Side-chain substitutions in a nanobody against a PIN domain protein

The starting design was a 117-residue nanobody that lay against a helix and nearby strands of its target, a PIN domain-containing protein from Bacteroidota. All structures here were modeled, so every effect on binding is a prediction rather than a measurement.

Target sequence: MKIDFIADTNFLIYVHEGNELIAPFLEYNFGISFISEVELLGFKNISKSQESKLKELIKDCFLIEWNSKIKEKTIDLRKRYSIKLPDAIIAATSLVYGLPLVTADKGFSKIEELDLILFEI

Starting design: QLQLVESGGGLVQAGGSLRLSCTASGSTGPMGWFRQGPGKEREFVAVISSAGDRTYYVDSVKGRFTISRDNAKNTLYLQMNSLKSEDTAVYYCAALLIANRILRAYWGKGTRVTVSS

Structure prediction before any mutation:
């Protein structure tokens, strides 16, 4: 199976909430960082219904676990840019896999080496 | 700028059939149909992959509606059979396209479908 893009956490939330969760996932194969799973499911007061729907969405993605290459890249990015740790892990995952990052967050654009595809709502 | 134009809406009796068309001004990625009934939020109806080989439907239309596309004509279709009054809505064509590093959804103006009892 070929992964087309890395998605950030907010892209997944937008797709889930917009009832558009099928269109991009019908066409493209998305990889996500483990940190996006933590952010999505670690939501305080998440309902059983919300959790079930999010788990289904995550199952449709290729989940990329933490590893030493991602760790080294995350450290490098955190030294060079003022970015929050979850965002650094997501950006590092994109760079290590050599795949475009799909996000609505323009803040990623400050990371010059990222192959960024902006999603417009 | 990609343009989408729907056609084929109209008045039809319950149990009847109607075929919607949507012509795109150029090639697109996946396409789909959404609808907005009176006093309701817009809802997903059906989507189709860019190659036309994968489809997905909302449960309420499964077995009654068929989505298809003709890429040579840049045209999306929705065949609606066994229509019910709850299918009354404005139907919107949507297409997903990546251009210039932007992933964007494009929408048509909509075509009205009224199902009378």
């Amino acid at each position: 199976m070929k992964i087309d893009f890395i998605a950030d956490t907010n892209f997944l939330i937008y797709v889930h909430e917009g009832n558009e969760l099928i269109a991009p996932f019908l066409e493209y194969n998305f990889g996500i960082s483990f940190i996006s799973e933590v952010e999505l499911l670690g939501f305080k007061n998440i309902s059983k219904s919300q959790e079930s729907k999010l788990k289904e969405l995550i199952k449709d993605c290729f989940l990329i676990e933490w590893n030493s290459k991602i760790k080294e890249k995350t450290i490098d990015l955190r030294k060079r840019y003022s970015i929050k740790l979850p965002d650094a892990i997501i950006a590092a995952t994109s760079l290590v896999y050599g795949l475009p990052l799909v996000t609505a967050d323009k803040g990623f654009s400050k990371i010059e080496e990222l192959d960024l595809i902006l999603f417009e709502i | 700028q990609l343009q989408l134009v729907e056609s084929g809406g109209g008045l039809v009796q319950a149990g009847g059939s109607l075929r919607l068309s949507c012509t795109a001004s150029g090639s697109t990625g996946p396409m789909g149909w959404f609808r907005q009934g009176p006093g309701k939020e817009r809802e997903f109806v059906a989507v189709i992959s860019s190659a036309g080989d994968r489809t997905y439907y909302v449960d309420s239309v499964k077995g009654r509606f068929t989505i298809s596309r003709d890429n040579a004509k840049n045209t999306l279709y929705l065949q609606m059979n066994s229509l019910k009054s709850e299918d009354t809505a404005v139907y919107y064509c949507a297409a997903l396209l990546i251009a210039n590093r932007i992933l964007r959804a494009y929408w048509g103006k909509g075509t009205r479908v009224t199902v009378s009892s």

Residues are numbered sequentially along each chain, not by an antibody scheme. The target's helical stretch from Glu20 to Glu27 met binder Pro30 in the first binding loop (CDR1), Phe34 and Val47 in the framework, and Ser49, Ser50, Arg54 and Tyr56 in and around CDR2. Binder CDR3, including positions 96 to 105, reached the target strand around Leu118 and paired with it through backbone hydrogen bonds. Each candidate was made from the best design so far, and substitutions always refer to the binder.

1. The first candidate combined p.Ile102Trp and p.Ala105Val in CDR3. Ile102 had rested on target Glu120, while Ala105 had no steady partner. Predicted affinity increased, and both substitutions were kept. Trp102 spread across target Lys106, Leu118, Phe119 and Glu120, whereas Val105 only grazed Tyr14 and Glu20. The broad ring probably helped, although binder Leu103 lost its backbone bond to Glu120.

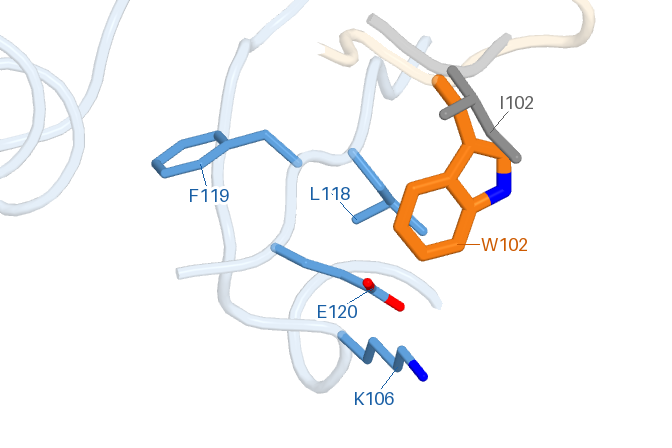
The p.Ile102Trp substitution, with the old side chain gray, the new one orange, and target Lys106, Leu118, Phe119 and Glu120 blue. Here and below, any dashes link polar atoms that lie close in one sampled model; some don't hold up in repeat predictions, and the text doesn't count them.

2. Next came p.Val47Met, p.Arg101Leu and p.Leu103Met. Val47 had touched target Ile22, Ala23 and Leu26, Arg101 had formed a salt bridge with Asp115, and Leu103 had lain against Phe119. This candidate was predicted to bind worse. Met103 added target Phe11 and Val102, but Met47 lost Ile22, and Leu101 lost the salt bridge and a hydrogen bond to Leu116. Those losses may have outweighed the added packing.

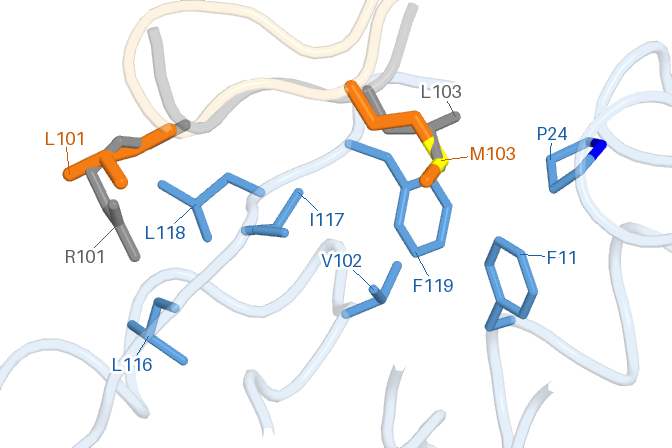
The p.Leu103Met and p.Arg101Leu substitutions near target Phe11, Leu116, Leu118 and Phe119.

3. This candidate carried p.Ser49Trp, p.Ile98His and p.Trp102Ile. Ser49 had touched target Leu26, Ile98 had met Phe5, Tyr28 and Ile117, and Trp102 had covered the strand's end. Predicted affinity decreased sharply. Trp49 added target Glu27, but His98 lost Tyr28 and Ile102 kept only Glu120. A polar group in a hydrophobic patch and the missing tryptophan surface were both plausible costs.

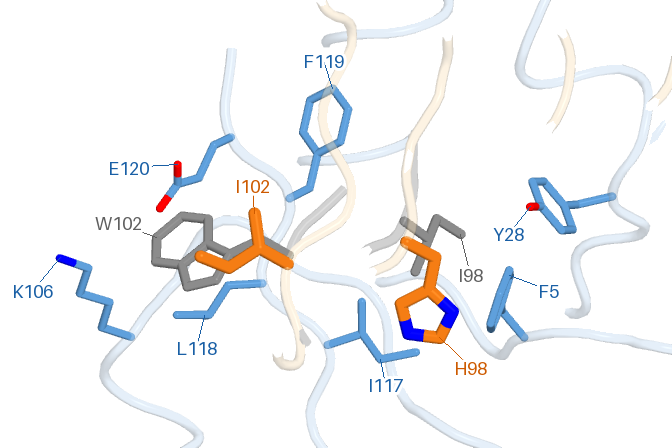
The p.Trp102Ile and p.Ile98His substitutions with target Phe5, Tyr28, Ile117 and Glu120.

4. In CDR2, p.Ser49Asp and p.Arg54Trp replaced two neighbors of target Leu26, whose backbone had accepted a hydrogen bond from Arg54. The pair was predicted to bind far worse. Trp54 found no lasting contact, and Asp49 merely brushed target Glu27. The lost bond and the meeting of two negative charges could each have contributed.

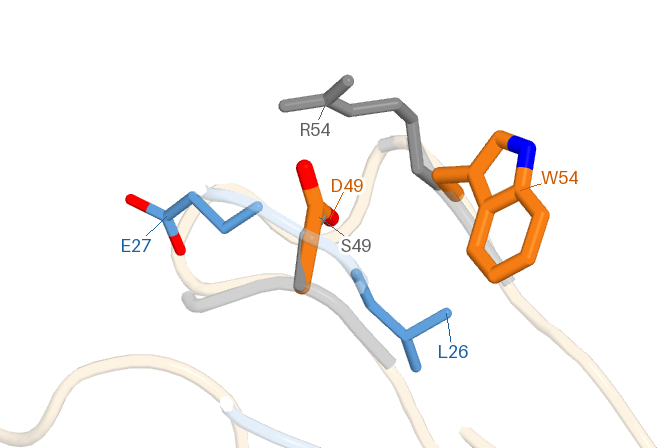
The p.Ser49Asp and p.Arg54Trp substitutions beside target Leu26 and Glu27.

5. The substitutions p.Pro30Ile and p.Ser49Arg both faced the helix, where Pro30 had touched target Ala23 and Glu27, and Ser49 had touched Leu26. Predicted affinity decreased. Both new side chains lay against target Leu26 and Glu27, and position 30 lost Ala23. Arg49 formed no salt bridge, so its bulk may have brought little benefit.

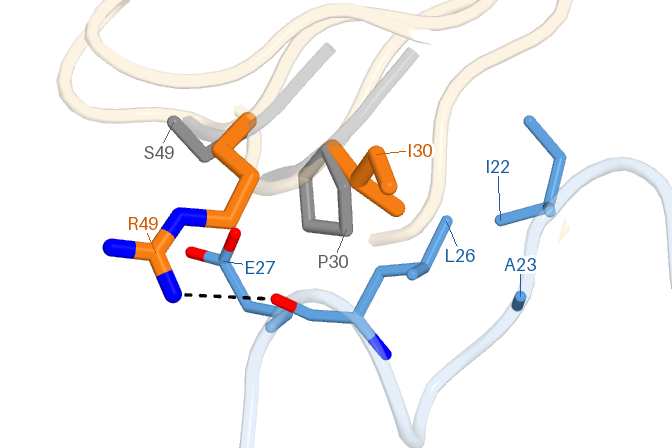
The p.Pro30Ile and p.Ser49Arg substitutions with target Ala23, Leu26 and Glu27.

6. Here p.Ser49Asn accompanied p.Arg101Leu and p.Trp102Arg. The old residues had contacted target Leu26, Asp115 and the patch around Phe119, respectively. The candidate was predicted to bind worse. Asn49 kept target Leu26 and Arg102 formed a salt bridge with Glu120, but the Asp115 bridge and the ring's contacts with Lys106 and Phe119 disappeared. The new charge pair apparently did not compensate.

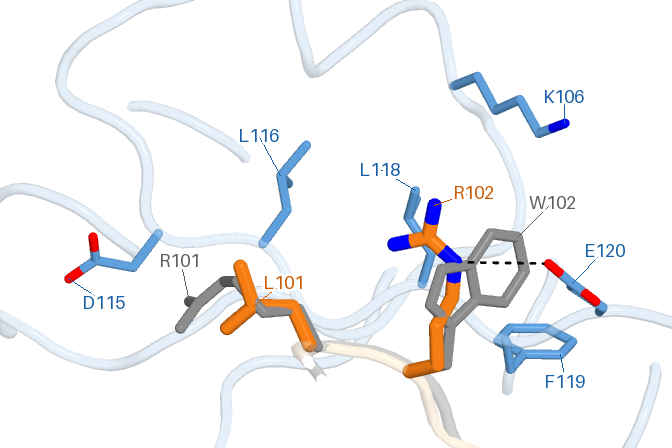
The p.Trp102Arg and p.Arg101Leu substitutions near target Asp115, Leu118 and Glu120.

7. With p.Arg54Ile and p.Trp102Met, two loops changed together. Arg54 had bonded to target Leu26, and Trp102 had spanned Lys106 and Leu118 through Glu120. A decrease in predicted affinity followed. Ile54 had no stable partner, and Met102 reached only target Leu118 and Glu120, so either reduction might have been responsible.

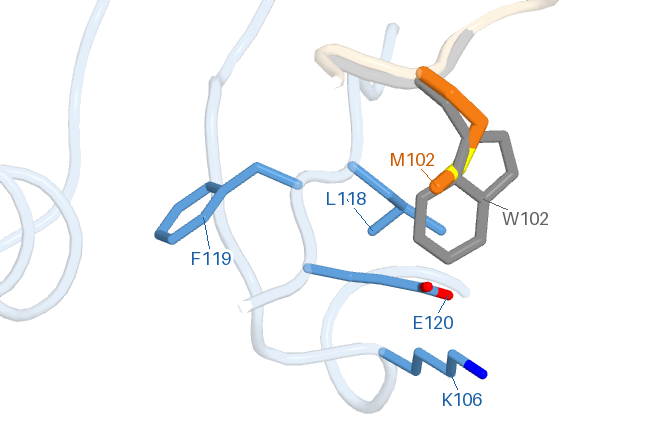
The p.Trp102Met substitution with target Lys106, Leu118, Phe119 and Glu120.

8. The next pair was p.Leu103Glu and p.Val105Phe. Leu103 had touched target Phe119 and bonded to the Leu118 backbone, while Val105 had skimmed Tyr14 and Glu20. This candidate was predicted to bind better and became the best design so far. The pose shifted: Glu103 made no steady contact, and Phe105 settled on target Glu20, Leu21 and Pro24. Binder Trp102 now sat among target Phe5, Phe11, Pro24, Tyr28, Phe30, Val102 and Ile117. Burying the two rings probably outweighed the lost strand contacts.

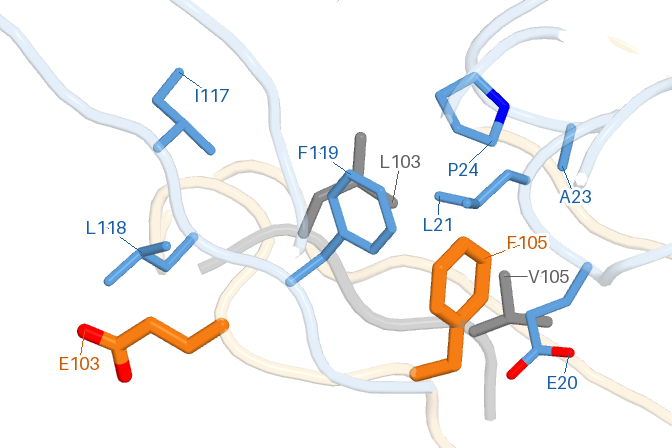
The p.Val105Phe and p.Leu103Glu substitutions with target Glu20, Leu21, Pro24 and Phe119.

9. On this background, p.Ser49Asn and p.Trp102Ile altered a serine that had grazed target Leu26 and Glu27, and the tryptophan in the hydrophobic pocket. Predicted affinity decreased greatly. Asn49 touched target Leu26, Ile102 touched only Glu120, and the pose shifted again, restoring backbone bonds to Leu118. The loss of pocket packing, with charged Glu103 a poor stand-in on the binder, was a likely cause.

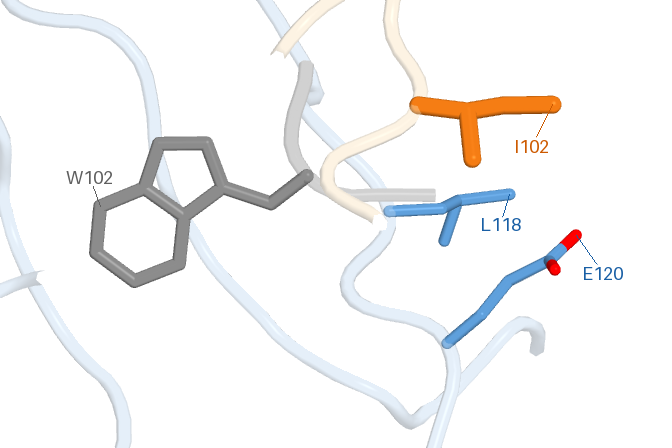
The p.Trp102Ile substitution near target Leu118 and Glu120, with the old binder laid onto the new pose.

10. Another candidate joined p.Pro30His to p.Trp102Leu. Pro30 had rested on target Ala23 and Glu27, and Trp102 had filled the pocket. It was predicted to bind far worse. The complex could not be modeled with confidence, so contacts offered no explanation.

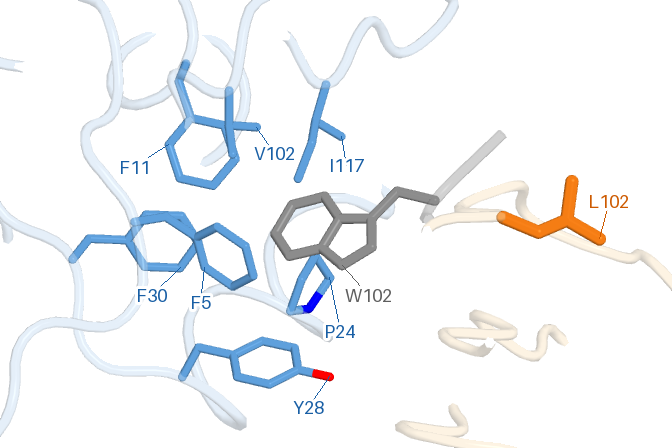
The p.Trp102Leu variant laid onto the earlier design's pose, among target Phe5, Phe11, Tyr28 and Ile117.

11. The substitutions p.Arg54Ser and p.Leu96Met changed residues that had touched target Leu26 and Pro24, respectively. There was a large decrease in predicted affinity. Both replacements kept those neighbors, but Ser54 lacked the hydrogen bond to the Leu26 backbone, and binder Ile98 lost target Tyr28. Serine was perhaps too short to bond as arginine had.

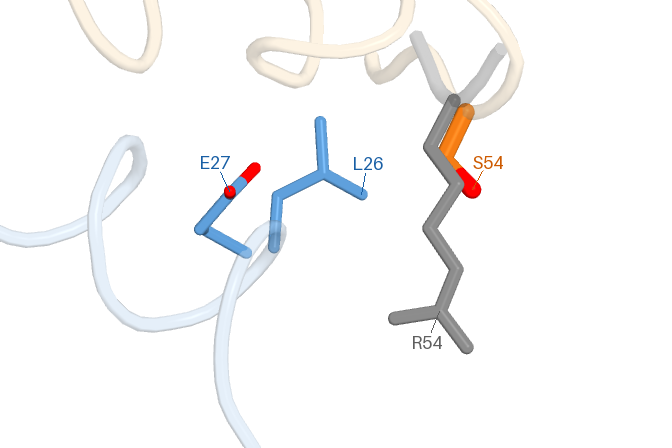
The p.Arg54Ser substitution beside target Leu26 and Glu27.

12. Three CDR3 substitutions came together: p.Leu96Ile, p.Trp102Ile and p.Phe105Val. Leu96 had touched target Pro24, Trp102 had occupied the pocket, and Phe105 had covered Glu20, Leu21 and Pro24. The candidate was predicted to bind much worse. Ile96 added target Ala23, but Ile102 reached only Glu120 and Val105 only Glu20. Renewed backbone pairing with target Leu118 apparently could not replace both rings.

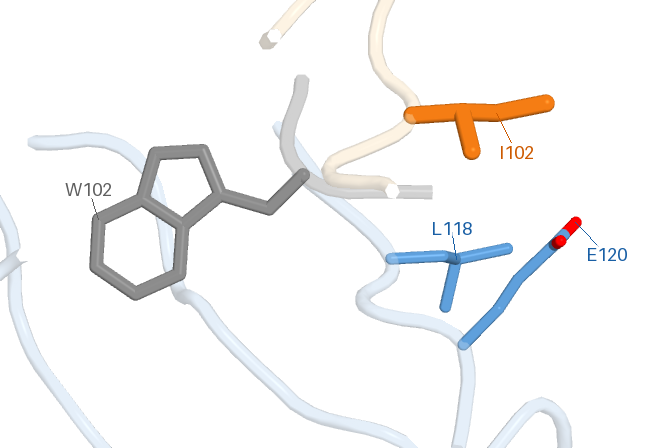
The p.Trp102Ile substitution with target Leu118 and Glu120, the old binder superimposed on the new pose.

13. This candidate paired p.Ser49Asn, at a light contact with target Leu26 and Glu27, and p.Phe105Val, at the contact with Glu20, Leu21 and Pro24. Predicted affinity decreased steeply. Asn49 lay against target Leu26, Val105 retained only Glu20, and binder Trp102 lost target Phe11. This pose may have relied on the phenylalanine, though the asparagine's effect could not be separated.

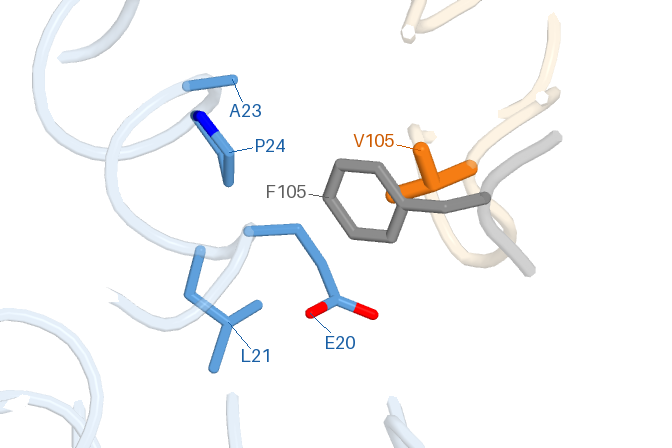
The p.Phe105Val substitution with target Glu20, Leu21, Ala23 and Pro24.

14. The next set was p.Leu96Ala, p.Trp102Ile and p.Glu103Leu. Leu96 had touched target Pro24 and Trp102 had filled the pocket, while Glu103 had lacked a partner. Predicted affinity increased, and all three were carried forward. Ala96 and Ile102 made only glancing contacts, but Leu103 packed against target Pro24 and Phe119. Binder Arg101 and Leu103 paired with the Leu118 backbone, and binder Ile98 regained target Phe5 and Ile117. Unlike candidates 9 and 12, this one offered a hydrophobic residue at 103, which probably made the tryptophan dispensable.

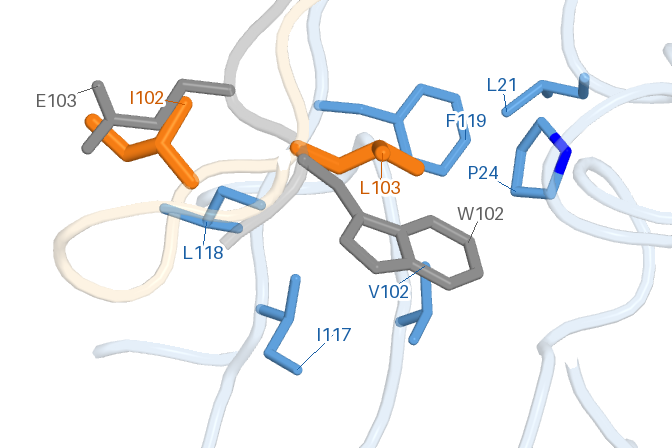
The p.Trp102Ile and p.Glu103Leu substitutions near target Pro24, Leu118 and Phe119, with the old binder laid onto the new pose.

15. Then came p.Arg101Asn, p.Ile102Tyr and p.Phe105Val. Arg101 had bridged to target Asp115, Ile102 had brushed Ile117 and Leu118, and Phe105 had covered the helix. Predicted affinity was essentially unchanged, and the candidate was not adopted. Asn101 kept the backbone bond without the salt bridge, Val105 touched only target Glu20, and Tyr102 leaned on Leu118. The tyrosine's packing may have offset the losses.

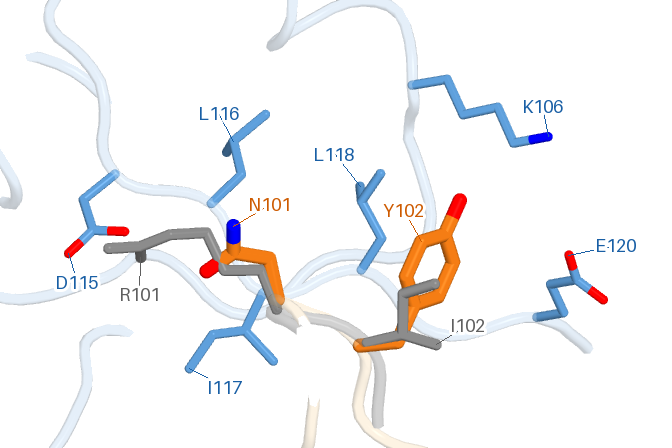
The p.Arg101Asn and p.Ile102Tyr substitutions with target Asp115, Ile117 and Leu118.

16. The substitutions p.Tyr56Phe and p.Phe105Tyr removed one hydroxyl and added another. Tyr56 had grazed target Ile22 and Leu26, and Phe105 had met Glu20, Leu21 and Pro24. The candidate was predicted to bind worse. Both rings kept their neighbors, so the contacts did not explain the result.

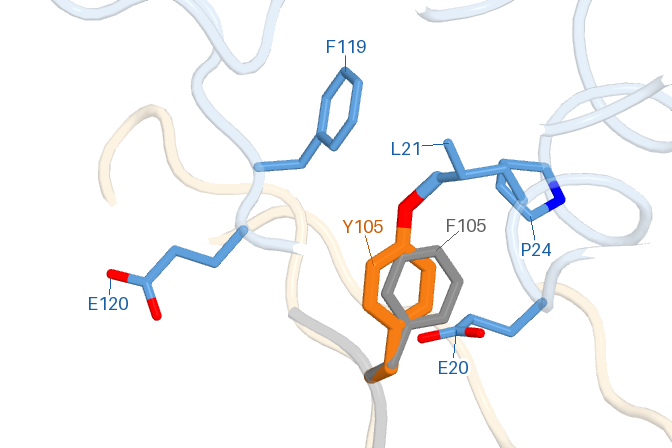
The p.Phe105Tyr substitution beside target Glu20, Leu21 and Pro24.

17. Facing the helix, p.Val47Leu accompanied p.Ser50Tyr. Val47 had touched target Ile22, Ala23 and Leu26, and Ser50 had hydrogen-bonded to Glu27 through both backbone and side chain. Predicted affinity decreased. Leu47 lost target Leu26, Tyr50 kept only the backbone bond, and framework contacts with target Gly18 and Asn19 disappeared. The larger residues may have prevented a close fit.

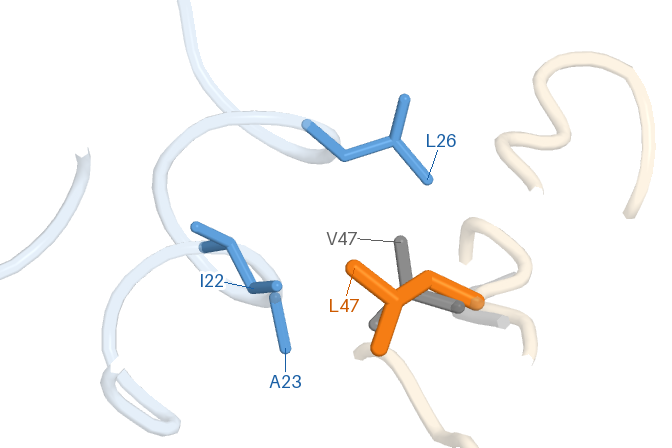
The p.Val47Leu substitution with target Ile22, Ala23 and Leu26.

18. The substitutions p.Thr55Tyr and p.Ile102Met altered two marginal contacts, Thr55 with target Leu26 and Ile102 with Ile117 and Leu118. This candidate was predicted to bind about equally well and was not kept. Tyr55 still only grazed target Leu26, while Met102 rested on Leu118, suggesting that little useful surface had been added.

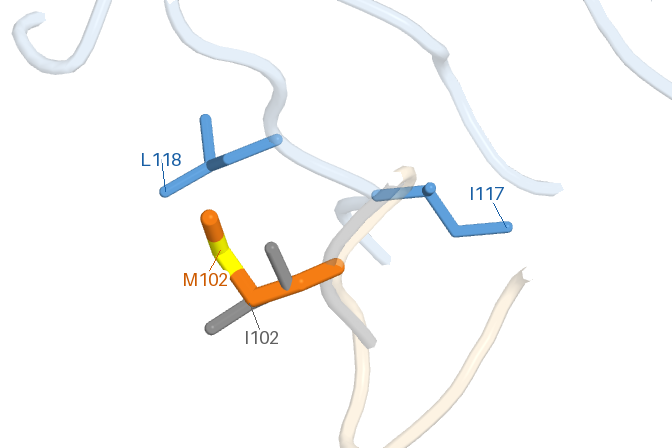
The p.Ile102Met substitution beside target Ile117 and Leu118.

The best design overall was candidate 14, which had a confidently modeled interface and was predicted to bind far better than the start. Because binder positions 102 and 103 had returned to their original residues, its only net substitutions were p.Leu96Ala and p.Ala105Phe, neither of which was tested alone.

Final design: QLQLVESGGGLVQAGGSLRLSCTASGSTGPMGWFRQGPGKEREFVAVISSAGDRTYYVDSVKGRFTISRDNAKNTLYLQMNSLKSEDTAVYYCAAALIANRILRFYWGKGTRVTVSS

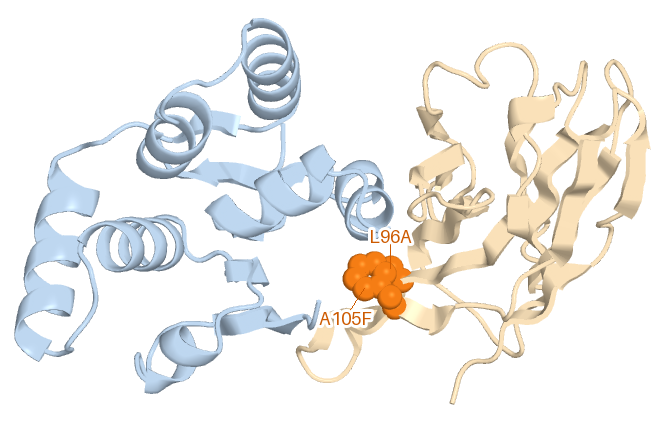
The whole final complex, with the target pale blue, the binder pale orange and side chains that differ from the start shown as orange spheres.

For this target, the predictions favored a binder that held both helix and strand. On the helix, they favored compact binder residues in Pro30, Val47, Ser49 and Ser50, a long hydrogen-bond donor in Arg54, and a Phe105 ring over target Leu21 and Pro24. Along the strand, they favored hydrophobic Ile98 and Leu103, with backbone pairing from binder positions 101 and 103 to target Leu118. Binder Arg101 added a salt bridge to target Asp115, although one combination did about as well without it. With Ala96 and Leu103 present, binder position 102 tolerated isoleucine, methionine or tyrosine. The changes to avoid, judged from combined substitutions, were enlarging the compact helix-facing residues, replacing Arg54, and removing Trp102 while position 103 remained charged.